# Minibinder mutations against an FHA domain-containing protein

The target is an FHA domain-containing protein from Acidihalobacter.

Target sequence: MKDKRSIERRRWDRLASFPLIDCEGKLVTHNRRRTVERRVRRELRAKELRLRFQGRDFIMRETSILLGRQSECAIVVADPLVSREHVRIERRGDQYVLADTSRNGTYVQFHGSQQVHHVKQGELVLSSPGMLLMGRVFAGQGYEQNIVYFDMA

Starting minibinder: SEPAIRPDGSLTPEHLRREIAVLEQLIRELRRQLAAAPEGDGERREYLRQLIVFARERADTYREELRRQ

Folding the sequences together gives this model.
Amino acid sequence: MKDKRSIERRRWDRLASFPLIDCEGKLVTHNRRRTVERRVRRELRAKELRLRFQGRDFIMRETSILLGRQSECAIVVADPLVSREHVRIERRGDQYVLADTSRNGTYVQFHGSQQVHHVKQGELVLSSPGMLLMGRVFAGQGYEQNIVYFDMA
Amino acid sequence: SEPAIRPDGSLTPEHLRREIAVLEQLIRELRRQLAAAPEGDGERREYLRQLIVFARERADTYREELRRQ
Repeated sequence: MKDKRSIERRRWDRLASFPLIDCEGKLVTHNRRRTVERRVRRELRAKELRLRFQGRDFIMRETSILLGRQSECAIVVADPLVSREHVRIERRGDQYVLADTSRNGTYVQFHGSQQVHHVKQGELVLSSPGMLLMGRVFAGQGYEQNIVYFDMA
Repeated sequence: SEPAIRPDGSLTPEHLRREIAVLEQLIRELRRQLAAAPEGDGERREYLRQLIVFARERADTYREELRRQ
């Protein structure tokens, strides 16, 4: 159910409520009864980066992941304005850093901020929850479908 | 398929012209929204200015790339 005053809250609710339960069979191989154990383990480790793209959840388990148009990326965005290897997110100590190597750059907006960061051939620390958009500004037709939401739990 | 993308990832001249036109239309719309925004709504006006700057920068980059091809 959509409510205009809660649209932004609904977007972040989707990020915060990443479904750990899926109706597909192979997803049962990851025991969901360990949700409590994951909360305990979170206290013993650096925050875990979680990404959501077009309703799909991605949990960064590697020290580096690639986002872009090519099929080998952890998140694949089929858009001609997105570079094959567009942007990399790297875990550096207890921080996550976004490193752009694209032709068009990456636009980043943190939750609760109106500041838009344009990262092009540069880096940005992902210090709080937010959204990123590869190759397009946060405006125009259809830009929302390419937003990647990110959060650290 | 994507005839708009070369093997090196660059856009063809035809696609560059199309994207430039899209950006020009977007800038016109953003400027209209900025002109309609209340003078006292500084946050909205600043946000719109940021988007206009980024869209112009992108269009300039495409124009330069087009000249090189």

All structures and outcomes here are model predictions, and none has been measured.

## The binder's N-terminal loop and helices

With the starting design as the reference, what do L11E in the binder's loop and E43F in helix 2 do?

Result: Predicted binding is greatly reduced, with no reliable pose. In the reference, Leu11 rests on the target's Leu81 and Glu43 hydrogen-bonds to its Gln114. Glutamate probably suits the hydrophobic contact poorly, and phenylalanine cannot keep the bond.

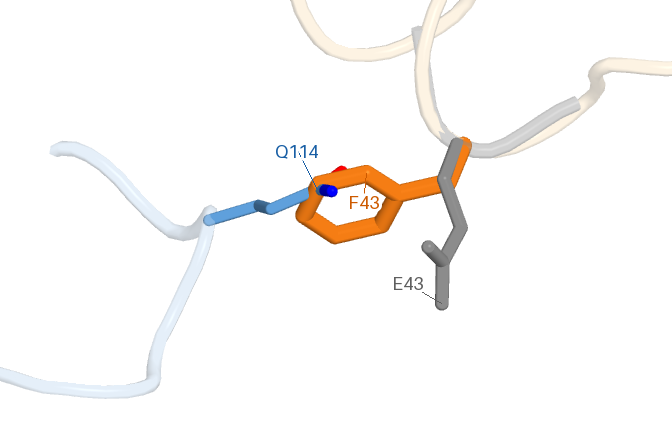
E43F overlaid on the reference pose near the target's Gln114, with the old side chain gray, the new one orange and target residues blue. Dashes in these pictures mark polar contacts in a single prediction; the text counts only contacts that most of the models share.

What follows from L30E in helix 1 and E57G in helix 2?

Result: Predicted binding drops sharply, and placement becomes uncertain. Leu30 only grazes the target's Ala139, and Glu57 its His118, so lost contacts explain little. Glycine may weaken the helix.

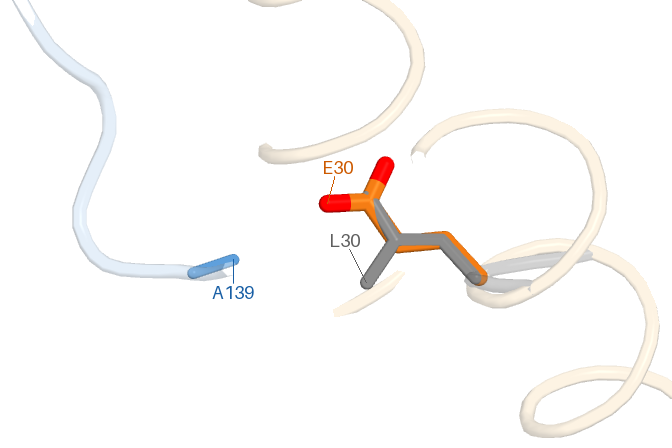
L30E overlaid on the reference pose near the target's Ala139.

How does helix 1 take E19K and L26F?

Result: The variant has much weaker predicted binding and no dependable pose. In the reference, Glu19 lies against the target's Leu81 and Leu26 against its Ala139. Either the reversed charge or the bulkier ring could be responsible.

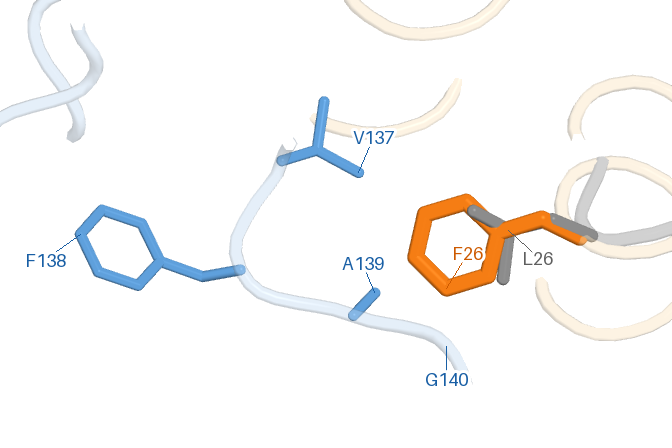
L26F overlaid on the reference pose beside target residues Val137 to Gly140.

What happens with L11P and L30I?

Result: Predicted binding is again greatly reduced, leaving the complex unresolved. Proline restricts the loop and may not reach the target's Leu81 as Leu11 does. Isoleucine keeps position 30 hydrophobic, though it favors helices less than leucine.

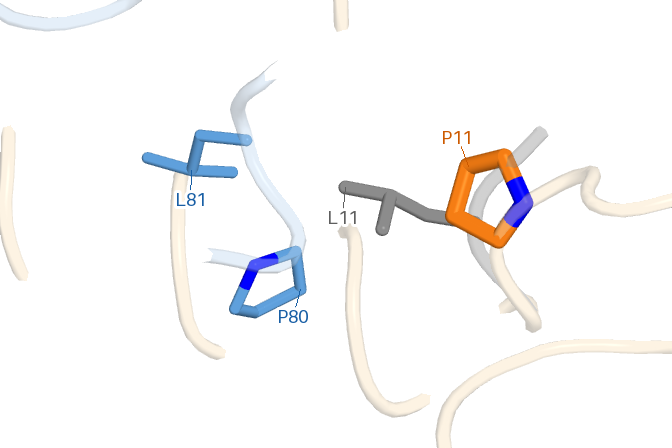
L11P overlaid on the reference pose near the target's Pro80 and Leu81.

What about E19A with L51K, one on each helix?

Result: Predicted binding falls steeply, and no trustworthy pose emerges. Alanine shortens the side chain lying on the target's Leu81. Lysine puts a charge where Leu51 meets the target's Phe138, probably a poor match for that nonpolar contact.

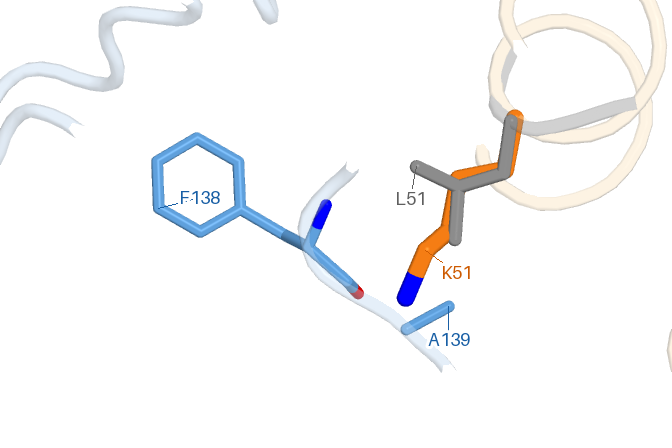
L51K overlaid on the reference pose near the target's Phe138 and Ala139.

What comes of I5E in the loop and E19Y in helix 1?

Result: Predicted binding is greatly reduced, and the binder docks differently. Ile5 sits against the target's Arg69 and Pro80, whereas Glu5 only brushes Leu81, Asn104 and Gly135 to Val137. Position 19 trades the target's Leu81 for Pro80. Losing a hydrophobic anchor in the loop may contribute.

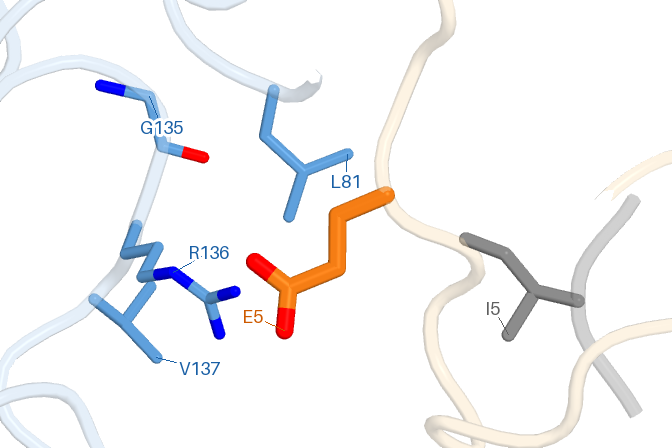
I5E with the old binder overlaid on the new pose, near the target's Leu81, Gly135, Arg136 and Val137.

How do E19L and E43S fare?

Result: The reference keeps a wide lead in predicted binding, and the variant cannot be placed reliably. Leucine might seem suited to the target's Leu81, but it removes a charge, and serine may be too short to bond with the target's Gln114. Every variant so far that replaces Glu19 does badly, though each carries a second mutation.

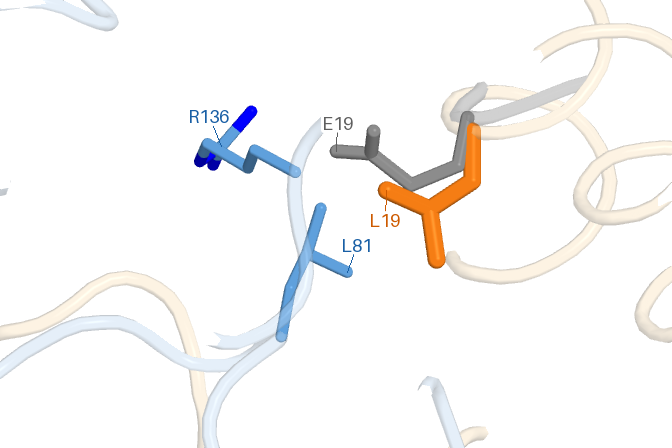
E19L overlaid on the reference pose near the target's Leu81 and Arg136.

## Helix 2 and the target's Gln114 loop

What is the effect of the neighboring mutations E43P and R44E?

Result: A large reduction in predicted binding comes with an uncertain pose. Glu43's hydrogen bond to the target's Gln114 is no longer possible, while Arg44 has no stable target contact to lose. Proline may also distort helix 2.

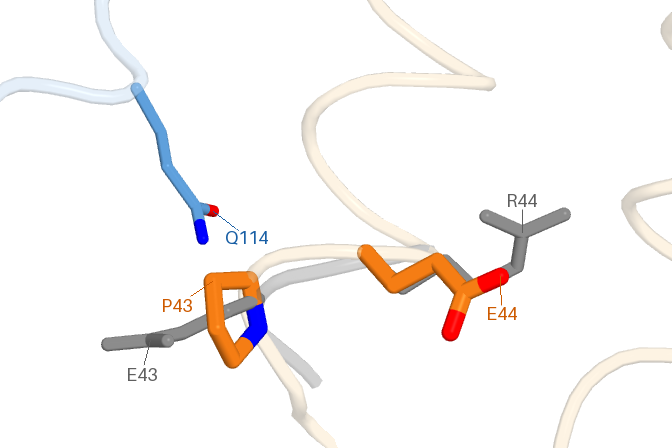
E43P and R44E overlaid on the reference pose near the target's Gln114.

What do E43A and F54L do together?

Result: Predicted binding is improved, and this variant becomes the reference. Ala43 only skims the target's Gln114, so Glu43's hydrogen bond is evidently dispensable here. Leu54 keeps Phe54's contacts with the target's Tyr107 and Val116 but exchanges His118 for Val137.

The binder's Leu30 now settles on the target's Ala139, and Gln50 on its Val116. The binder's Arg58 gains a hydrogen bond to Asn104 and loses one to the Gly135 backbone. The smaller leucine may seat the helix better, although neither mutation is tested alone.

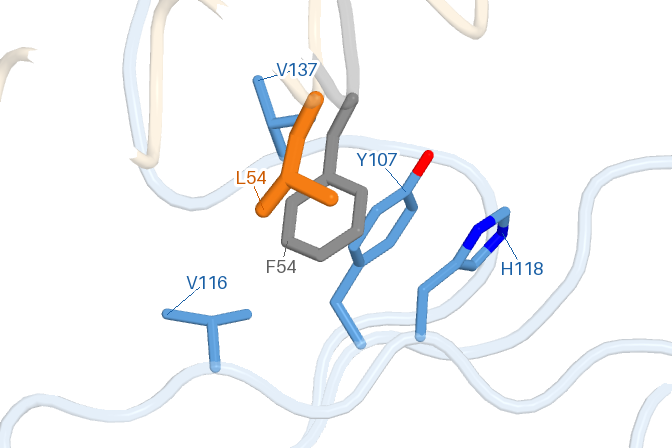
F54L with the target's Tyr107, Val116, His118 and Val137.

Building on Ala43 and Leu54, what do R49E and Q50N do?

Result: Predicted binding is reduced. Position 49 has no lasting target contact either way. Gln50 hydrogen-bonds to the target backbone at Gln114 and Val116 and lies along Gln115 and Val116. The shorter Asn50 keeps only the Gln114 bond, a loss that may outweigh Ala43's closer contact with that target residue.

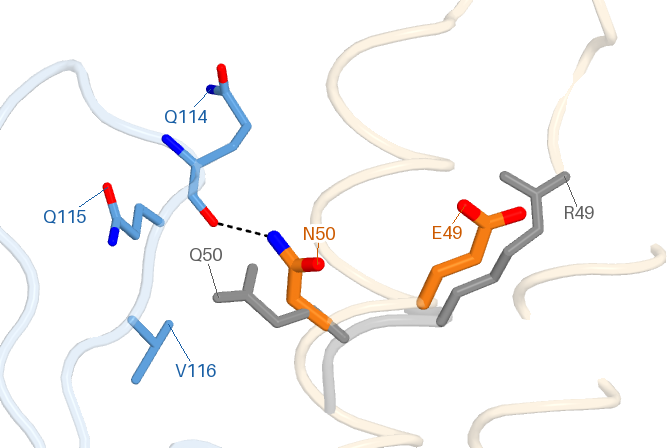
Q50N and R49E with the target's Gln114, Gln115 and Val116.

What if Q50N is paired with S10T in the loop?

Result: This pairing also reduces predicted binding. Asn50 again keeps only its bond to the target's Gln114 backbone. Thr10 presses on the target's Arg103, which Ser10 merely grazes, while the binder's His15 and Ala43 gain contact with Pro80 and Gln114. However, the binder's Arg58 now lies near the target's Lys120, a possible source of repulsion.

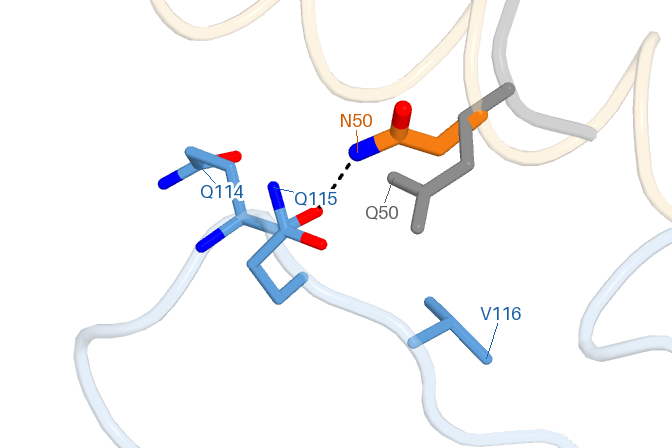
Q50N with the target's Gln114, Gln115 and Val116.

How does the binder respond to A43L and R44D?

Result: The pose shifts and predicted binding is reduced. Both positions touch the target's Gln114 only lightly, before and after, so the larger leucine gains no packing. These contacts do not explain the decline.

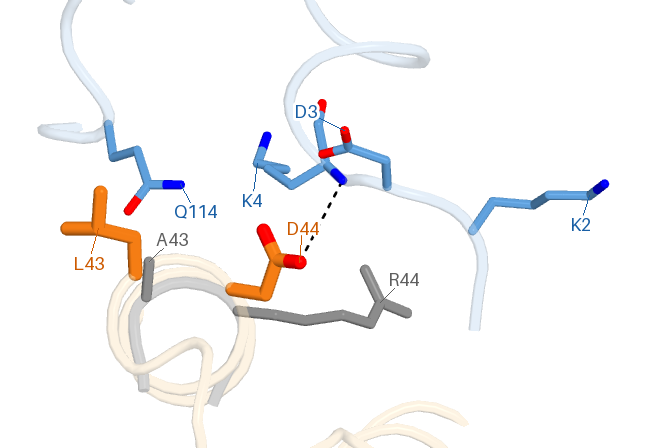
R44D and A43L with the target's Lys2, Asp3, Lys4 and Gln114.

What does Q50N do alongside Y62H, farther along helix 2?

Result: Predicted binding is greatly improved, making this variant the reference. Asn50 once more keeps just the bond to the target's Gln114 backbone. His62 gives up Tyr62's hydrogen bond and packing with the target's Asn104, and only brushes Leu81.

The gains lie elsewhere. The binder's Glu19 leaves the target's Leu81 and forms a salt bridge with Arg136, while Leu11 adds contact with Pro80 and Leu26 with Gly140. The binder's Arg58 loses a hydrogen bond to the target's His118. Since Q50N also appears in two weaker variants, Y62H or the combination may let the binder settle better, but neither mutation is isolated.

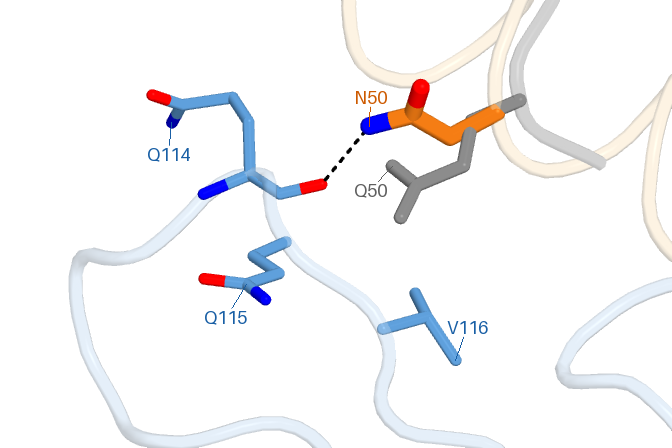
Q50N beside the target's Gln114, Gln115 and Val116.

## Positions facing the target's Tyr107, Phe138 and Arg103

With Asn50 and His62 carried forward, what do L26A and L54Y do?

Result: Predicted binding is greatly reduced, with no credible pose. Alanine probably cannot cover the target's Ala139 and Gly140 as Leu26 does. Tyrosine adds bulk and a hydroxyl where Leu54 fits against the target's Tyr107 and Val116.

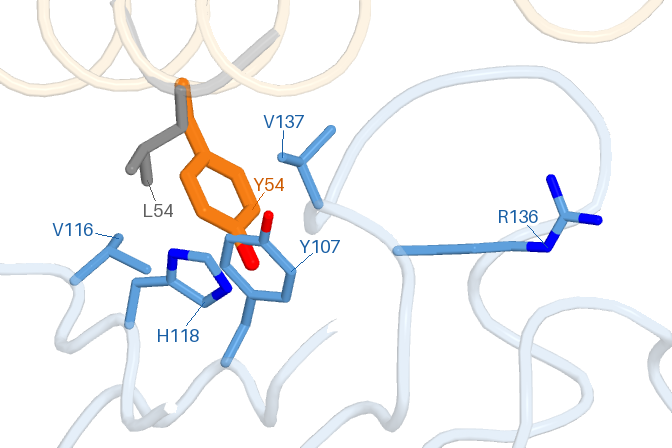
L54Y overlaid on the reference pose near the target's Tyr107, Val116, His118, Arg136 and Val137.

What happens when S10P is combined with L54F?

Result: Predicted binding falls a long way, and placement is unreliable. Ser10 scarcely contacts the target's Arg103, but proline could reshape the loop. Phe54 is compatible with the target's Tyr107 and Val116 in the starting design, so any crowding by the ring would depend on the other mutations.

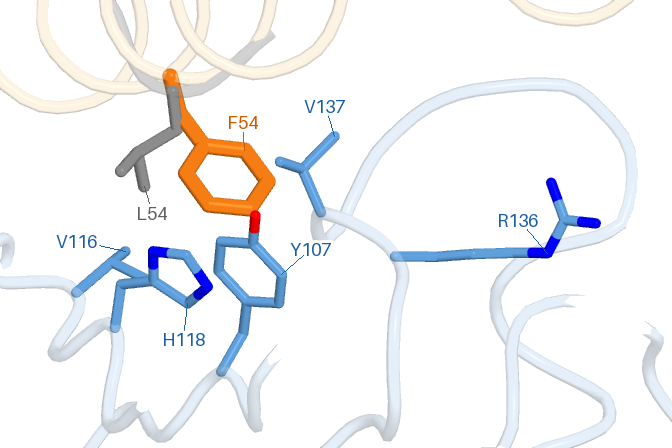
L54F overlaid on the reference pose near the target's Tyr107, Val116, His118, Arg136 and Val137.

What do G9Q in the loop and L51F in helix 2 bring?

Result: They bring a large reduction in predicted binding and no settled pose. Gly9 hardly touches the target's Arg103, yet may permit a turn that glutamine resists. Phenylalanine may be too large where Leu51 meets the target's Phe138.

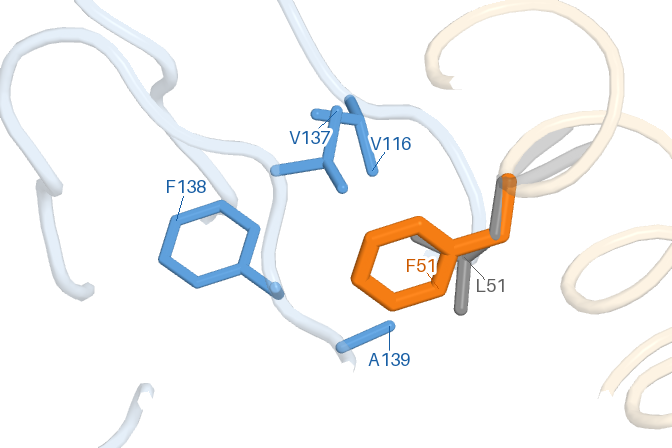
L51F overlaid on the reference pose near the target's Val116, Val137, Phe138 and Ala139.

## What the target wants

The best design carries E43A, Q50N, F54L and Y62H. Its interface is modelled with confidence, and its predicted binding is greatly improved over the start.

Final minibinder: SEPAIRPDGSLTPEHLRREIAVLEQLIRELRRQLAAAPEGDGARREYLRNLIVLARERADTHREELRRQ

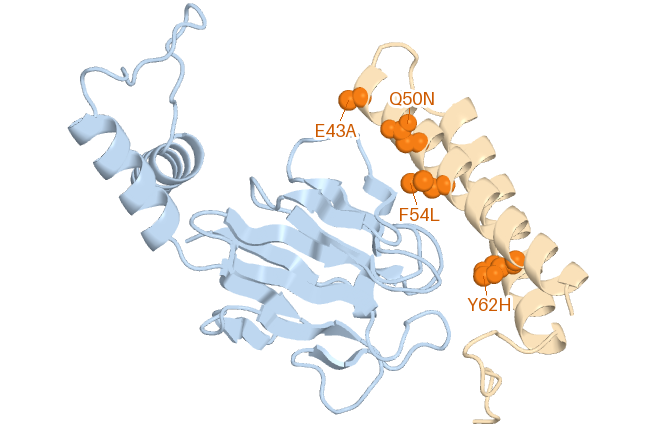
The final complex, with the target pale blue, the binder pale orange and side chains that differ from the start as orange spheres.

The predictions favor aliphatic side chains on the target's nonpolar patches. The binder's Ala4, Ile5 and Leu11 cover the target's Pro80, with Leu11 also reaching Leu81. Its Leu26 and Leu30 meet Ala139, Leu51 meets Phe138, and Leu54 meets Tyr107 and Val116.

Polar side chains complete the modelled interface. The binder's Glu19 and Glu65 form salt bridges with the target's Arg136 and Arg103. Its Tyr47 hydrogen-bonds to Gln109, Asn50 to the Gln114 backbone, and Arg58 to Asn104, Tyr107 and the Gly135 backbone. Tyr47, Arg58 and Glu65 are never mutated, so their importance is inferred from contacts. Alanine suffices at binder position 43, and Asn50 is favored only together with His62.

The predictions argue against charges at binder positions 5, 11, 30 and 51, aromatic rings at 26, 51 and 54, replacing Glu19, and proline or new glycine at the loop and helix positions tried. Because every variant carries two mutations, these cautions remain tentative for any single position.